# Tuning a minibinder against a Streptococcus suis response regulator

The target is a response regulator transcription factor from Streptococcus suis, possibly just one domain of it.

Target sequence: MTRILIAEDDVEIAYLERDYLEMQGYQVDLVHDGGLVEDQLKKEDYVLLMLDVMLPNKTGYDLCRDLRDKVDFPILMVTSKQETMDVVRGLGLGADDYISKPFDPMELVARVKAHLARYQRFQKDNDQQLGI

Starting binder, 75 residues: NKIEETKKLIKFFKRMIVMAAKKIAELEIELAKNKGDKEKSEKIRAKIYRVEKLLKVFIKELKESEEELKRLENQ

Predicted structure:
Amino acid sequence: MTRILIAEDDVEIAYLERDYLEMQGYQVDLVHDGGLVEDQLKKEDYVLLMLDVMLPNKTGYDLCRDLRDKVDFPILMVTSKQETMDVVRGLGLGADDYISKPFDPMELVARVKAHLARYQRFQKDNDQQLGI
Amino acid sequence: NKIEETKKLIKFFKRMIVMAAKKIAELEIELAKNKGDKEKSEKIRAKIYRVEKLLKVFIKELKESEEELKRLENQ
């Protein structure tokens, strides 16, 4: 099961993103408030978090900082501001992938596939090392 | 069958284009209402840009699906 969490405060934009990704074969959950992200992450197993920087109640910056060492899937920071992505990189916040200034749904799908391929390869290497 | 599946994709992307275009129009109206608020204007512009990127993807997907349907109907 490939499940994605989208944190986007604009409901209509979130629906466009969800509908596209669901057509690609993903399961998609939505949260519209940054304060709800961490609780939602406890409810399901996710392979990717798409995170708008400008969320109400808890920013994408704060979420990325708080989550970077707690999750093993990519956190994609979505913003239209290049300065914001430079700050994220400069602070070393640990997001595996950054979507730079424009969100690109095709890039999102490609990054999820790359993450799953790395995860699958990591599990195969561990099995060989342990003699499984 | 494959022709019917392609027709469903065409219908889906046509609907997505209409919804994205409508959202952009609504955001442009909201932007005009908030001209004096720099923070709100910046957020609204970011949303317009995100939906414009989605719209470009949907138009590309529609074109590709229409070309595929033409190919299938020529078999």

The site on the target combines helical residues (E12, I13, L16, E17, D19, Y20, M23, P105, M106) with loop residues (D10 and K101 through D104). Two binder helices face it.

All structures and binding effects here are computed, not measured. Mutations are always in the binder, and each variant is made from, and compared with, the best design so far, called the baseline.

## 1. F13N+Y49A+K70A

Suppose F13N+Y49A+K70A is introduced: what happens to binding? On helix 1, F13 rests against target Y20 and M23. On helix 2, Y49 meets target P102, while K70 has no lasting contact.

Binding is predicted to weaken, and the binder can't be placed reliably. Losing F13's nonpolar ring may matter, but the mutations can't be separated.

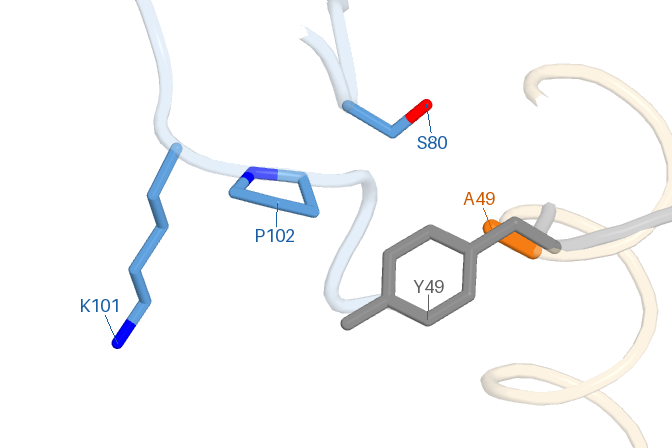
Y49A near target S80, K101 and P102, with the old side chain gray, the new one orange and target residues blue. Only one of the repeated predictions is pictured each time, with dashes for its possible hydrogen bonds; the discussion ignores those that don't recur across predictions.

## 2. R50M

Is R50M something I'd regret ordering? R50, on helix 2, forms salt bridges with target E8, E17 and D52 and touches V78.

Probably; predicted binding gets worse, and the pose is uncertain. Methionine can't form those salt bridges, and in this sequence it apparently gains too little in return.

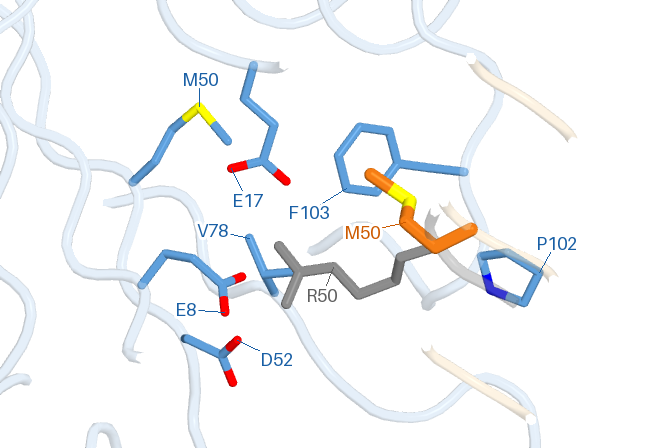
R50M with target E8, E17, D52, V78, P102 and F103.

## 3. K47Q

What happens if we go with K47Q? K47, on helix 2, pairs with target D9 and D10 and lies against I13.

Predicted binding gets much weaker, with no dependable pose. Glutamine can hydrogen-bond but lacks the positive charge these aspartates seem to favor.

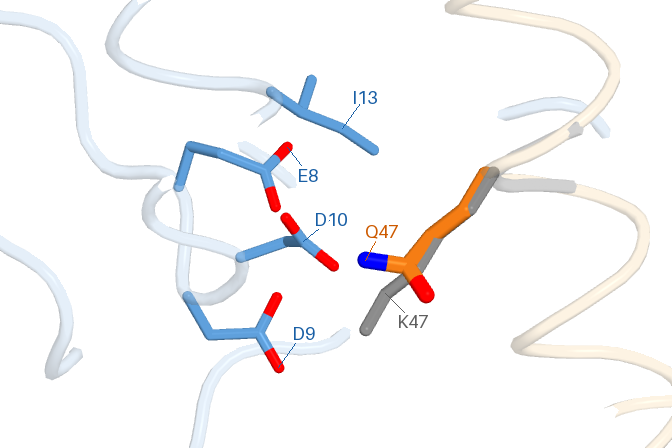
K47Q, overlaid on the earlier design's pose, with target D9, D10 and I13.

## 4. K47L

Following K47L, how does the binder compare with the baseline? This replaces the same lysine, beside target D9, D10 and I13.

It is predicted to bind worse, again without a clear pose. Leucine might suit I13, but both neutral replacements lose ground, which points to the charge.

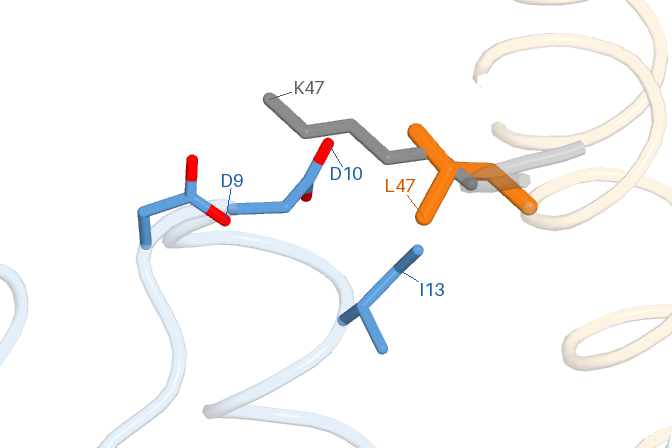
K47L with target D9, D10 and I13.

## 5. A20Y+R50H+F58L

Suppose we introduce A20Y+R50H+F58L: how does binding respond? A20, on helix 1, grazes target L16. R50 pairs with target E8, E17 and D52, and F58, on helix 2, leans on target Y20.

It would probably weaken sharply, and no trustworthy pose emerges. Crowding from tyrosine, histidine's weaker charge and the loss of phenylalanine's ring could each contribute.

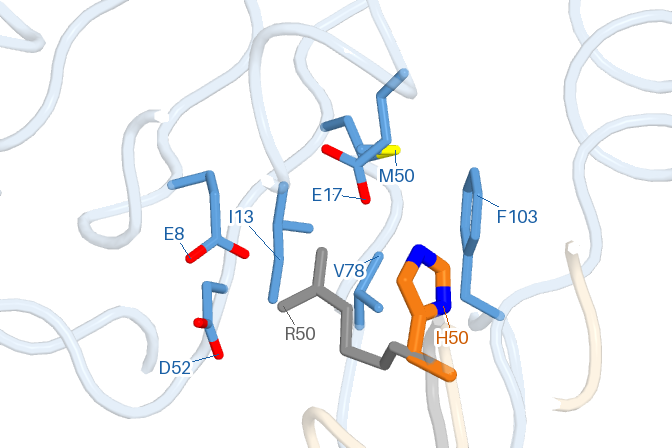
R50H, overlaid on the earlier design's pose, with target E8, E17, D52 and V78.

## 6. Y49A+R50M+K53S

Would I regret ordering Y49A+R50M+K53S? On helix 2, Y49 and K53 both touch target P102, while R50 reaches toward target E8, E17 and D52.

No, predicted binding improves greatly, and this becomes the baseline. A49 still touches target P102, binder M50 nestles against target K101, P102 and F103, and S53 hydrogen-bonds to the F103 backbone. Binder K43 loses its salt bridge to target D9.

R50M alone was unfavorable, so context matters. Smaller neighbors may let methionine settle against the loop, though no single mutation can take the credit.

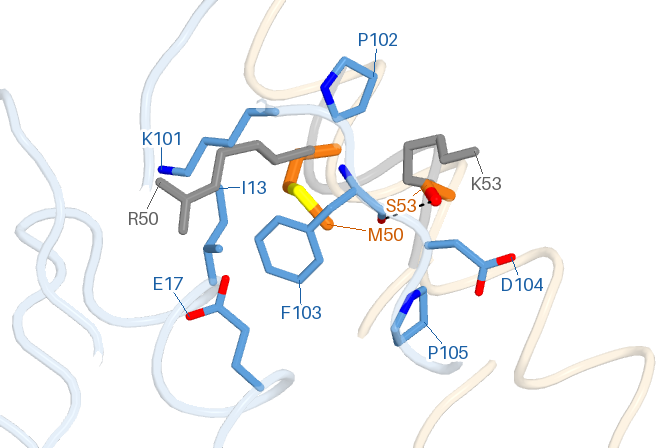
R50M and K53S with target K101, P102, F103 and D104.

## 7. K23Y

What does K23Y do to binding? K23, on helix 1, forms salt bridges with target D10 and E12.

Predicted binding gets weaker. Tyrosine touches both residues and hydrogen-bonds to D10. Binder M50 gains contact with target I13, and binder E26 no longer sits near the like-charged target E12. These gains apparently don't repay the lost salt bridges.

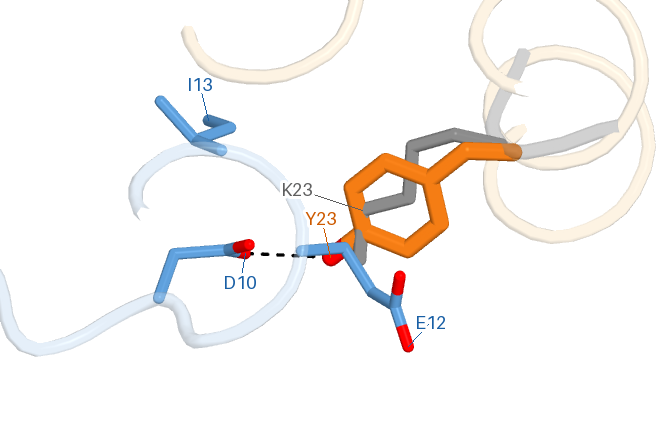
K23Y with target D10, E12 and I13.

## 8. L54P

How does the binder compare with the baseline after L54P? L54, in the middle of helix 2, fits against target L16 and P105.

It is predicted to bind far worse, and its placement is uncertain. Proline lacks the backbone NH a helix needs, so it probably distorts helix 2 as well as removing packing.

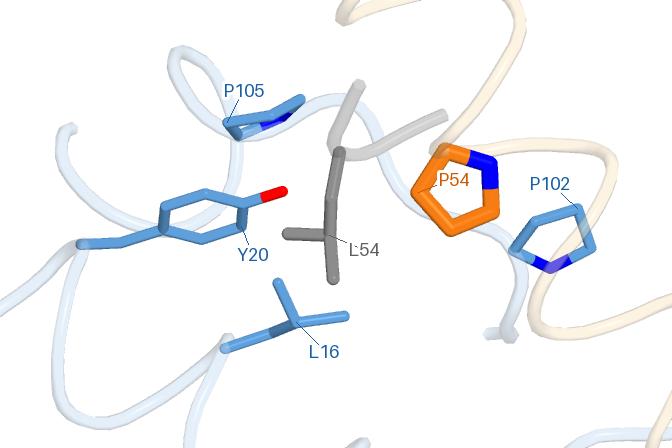
L54P with target L16, Y20, P102 and P105.

## 9. R15G+V57T+F58Y

Suppose the binder carries R15G+V57T+F58Y: what follows for binding? R15, on helix 1, forms a salt bridge with target D19. On helix 2, V57 touches target Y20, P105 and M106, and F58 meets Y20.

Binding would likely weaken a great deal. G15 makes no lasting contact, and T57 keeps target Y20 and P105 but loses M106. Y58 stays against target Y20 and hydrogen-bonds to the L16 backbone. The lost salt bridge, glycine's poor helix propensity or a crowded hydroxyl could be responsible.

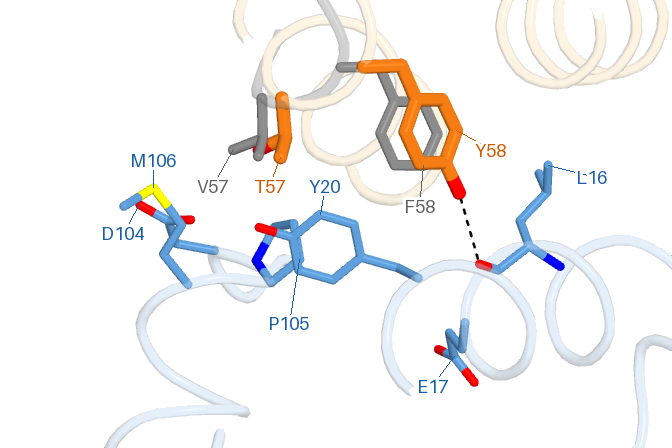
V57T and F58Y with target L16, Y20, P105 and M106.

## 10. A20M+L54A+K60E

Is A20M+L54A+K60E an order I'd regret? A20 only brushes target L16, and K60, on helix 2, only brushes M106. L54 sits against target L16 and P105.

Probably; predicted binding gets much worse, with no reliable pose. Alanine at 54 may leave a gap in the nonpolar interface, though the other mutations could add to the cost.

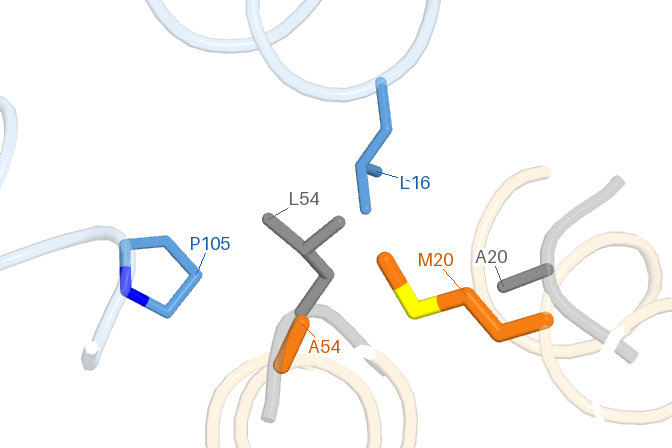
L54A and A20M with target L16 and P105.

## 11. R15K+M16A+A49F

What happens to binding with R15K+M16A+A49F? R15 pairs with target D19, its neighbor M16 lies across target L16 and D19, and A49 touches target P102.

Predicted binding falls steeply, and the pose is unresolved. Lysine preserves the charge, so lost packing at 16 or renewed bulk at 49 seems the likelier cause.

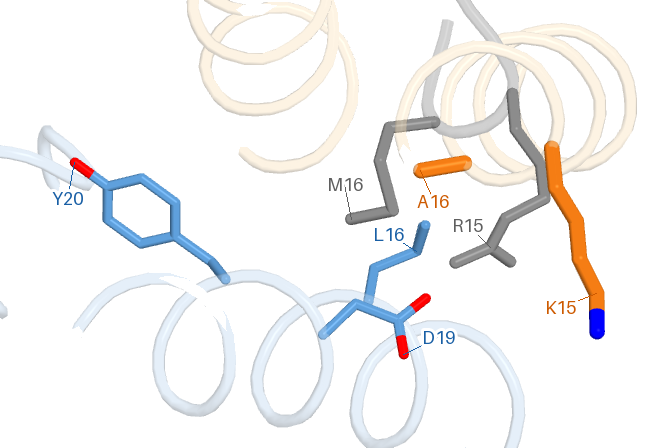
M16A and R15K with target L16, D19 and Y20.

## 12. F58E

Following F58E, where does the binder stand against the baseline? F58 sets its ring against target Y20.

It is predicted to bind far worse, with no convincing pose. Glutamate likely gives up ring packing while bringing a charge into nonpolar surroundings.

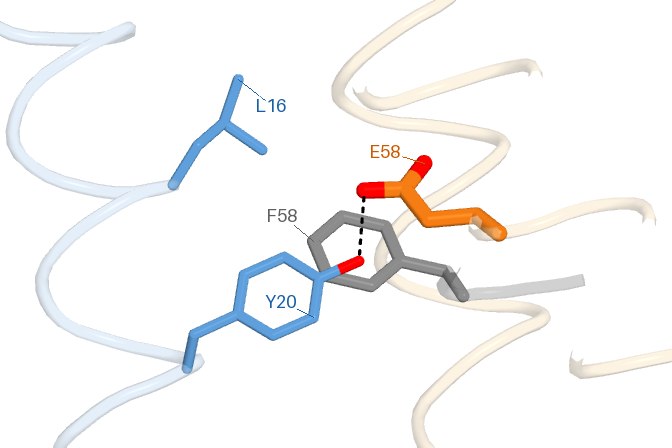
F58E with target L16 and Y20.

## 13. L54T+F58R+K60Q

Suppose L54T+F58R+K60Q goes in: what becomes of binding? L54 contacts target L16 and P105, F58 contacts target Y20, and K60 hardly reaches target M106.

It would probably weaken greatly, and the binder can't be placed with confidence. Making both 54 and 58 more polar plausibly spoils the packing of helix 2, though neither mutation is isolated.

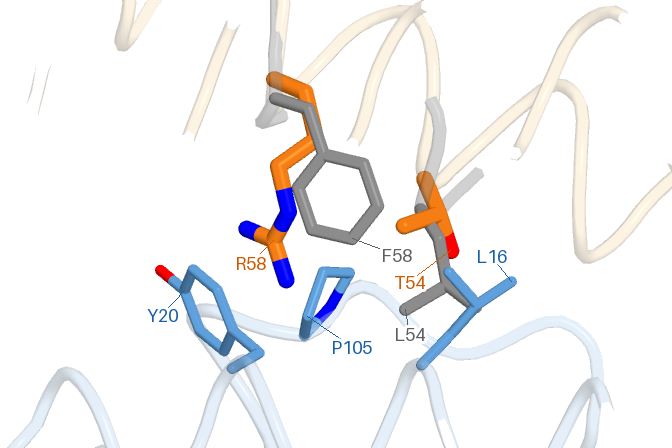
F58R and L54T, overlaid on the earlier design's pose, with target L16, Y20 and P105.

## 14. M16E

Might I regret ordering M16E? Binder M16 lies across target L16 and D19.

Probably; predicted binding gets far worse, without a dependable pose. Glutamate is a poor partner for leucine and would likely repel the aspartate.

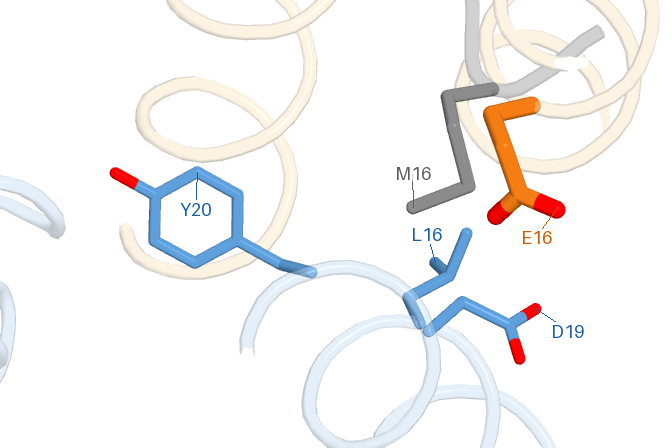
M16E with target L16, D19 and Y20.

## 15. K11R+K23Y+V57T

What happens if we choose K11R+K23Y+V57T? K11, on helix 1, has no persistent target contact. K23 pairs with target D10 and E12, and V57 touches target Y20, P105 and M106.

Predicted binding gets much weaker. R11 stays out of contact, Y23 again trades salt bridges for a hydrogen bond to target D10, and T57 loses target M106. Binder E26 again ends up clear of target E12. The drop exceeds that of K23Y alone, but the extra cost can't be assigned to either added mutation.

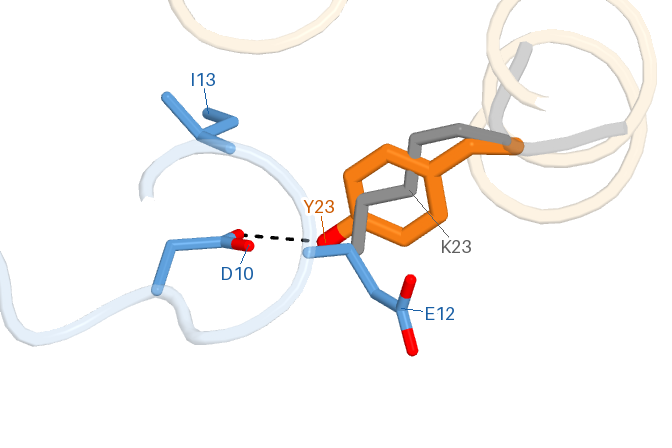
K23Y with target D10, E12 and I13.

## 16. L54M

After L54M, how does binding compare with the baseline? L54 occupies the space beside target L16 and P105.

The variant is predicted to bind better and becomes the baseline. Methionine keeps both contacts, while target Y20 gains binder M16 as a partner and loses binder V57. A longer, more flexible nonpolar chain may let the interface settle more snugly.

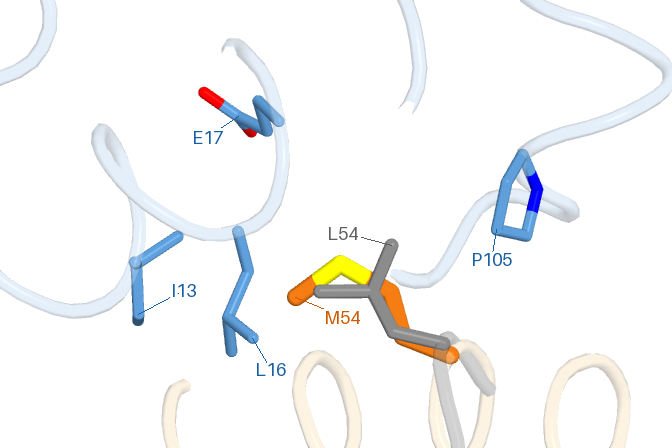
L54M with target I13, L16, E17 and P105.

## 17. K23Y

Suppose K23Y is made in the new baseline: what happens to binding? K23 still pairs with target D10 and E12.

It would probably weaken. Tyrosine again hydrogen-bonds to target D10, and binder E26 is clear of target E12. Binder S53 and V57 gain contact with target D104, and binder M54 with target E17, while binder M50 loses target K101. The repeated result suggests that this acidic patch prefers a positive charge.

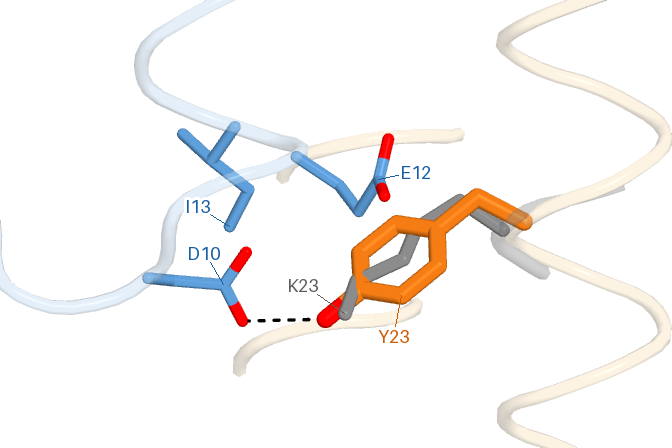
K23Y with target D10, E12 and I13.

## 18. F58L

Is F58L something I'd regret ordering? F58 rests against target Y20.

Probably; predicted binding gets far worse. Leucine still touches target Y20, which gains binder E61 as a neighbor but loses binder F13. Being nonpolar is apparently not enough: phenylalanine's size and flat shape may organize the packing around Y20.

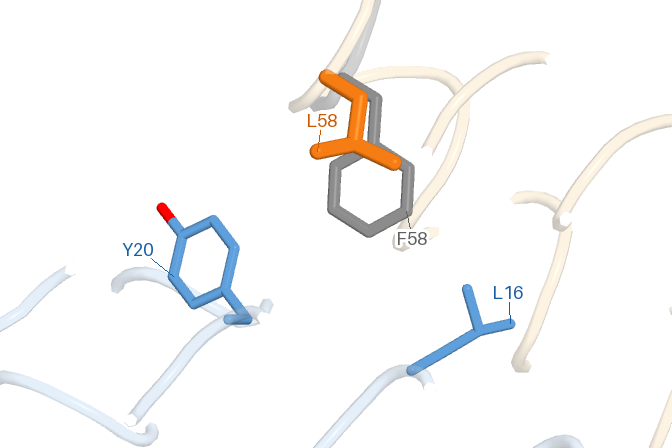
F58L with target L16 and Y20.

## 19. V57T

What happens to binding if we go with V57T? V57 now touches target P105 and M106.

Predicted binding improves, and the mutation is kept. Threonine, similar in shape to valine, retains both contacts and adds a hydrogen bond to target D104. Binder M54 also gains contact with target E17.

In variants 9 and 15, T57 lacked that bond and lost target M106. Those variants carried other mutations and preceded L54M, so the benefit may depend on context.

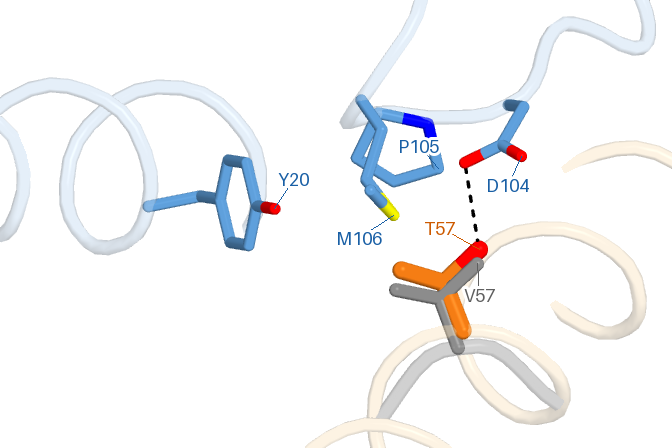
V57T with target Y20, D104, P105 and M106.

## The resulting design

The best design is variant 19, carrying Y49A+R50M+K53S+L54M+V57T. It is predicted to bind far better than the start, with a confidently modelled interface.

Final sequence: NKIEETKKLIKFFKRMIVMAAKKIAELEIELAKNKGDKEKSEKIRAKIAMVESMLKTFIKELKESEEELKRLENQ

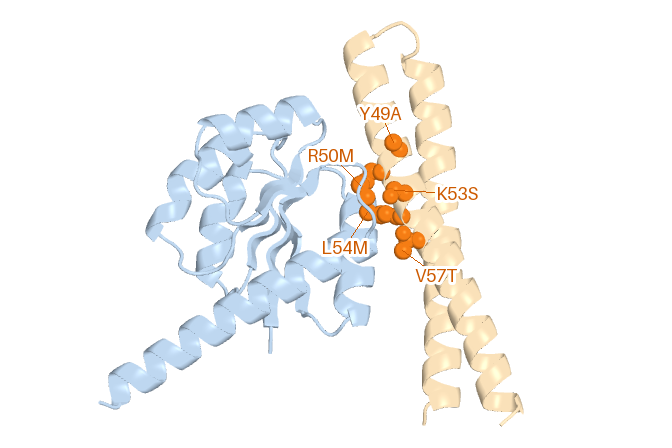
The final complex, with the target pale blue, the binder pale orange and side chains that differ from the start as orange spheres.

## What this target wants from a binder

The predictions favor a nonpolar center over target L16, Y20 and P105, with methionine at binder 16 and 54 and phenylalanine at 58. Binder L9, F12 and F13 extend this packing to target M23, while M19 covers target L16 and V51 covers target I13, though none was tested alone.

At the acidic edge, they favor lysine at binder 23, facing target D10 and E12, and at 47, facing D10. Binder R15 pairs with target D19, but its contribution was never isolated.

Along the target loop from K101 to D104, they favor binder A49, M50 and S53 as a set, with T57 offering a hydroxyl to D104 while keeping its nonpolar contacts.

They disfavor neutral replacements for those lysines, glutamate at 16 or 58, leucine at 58, proline at 54 and R50M on its own. Alanine at 16, and alanine or threonine at 54, also look risky, though they appear only in combinations.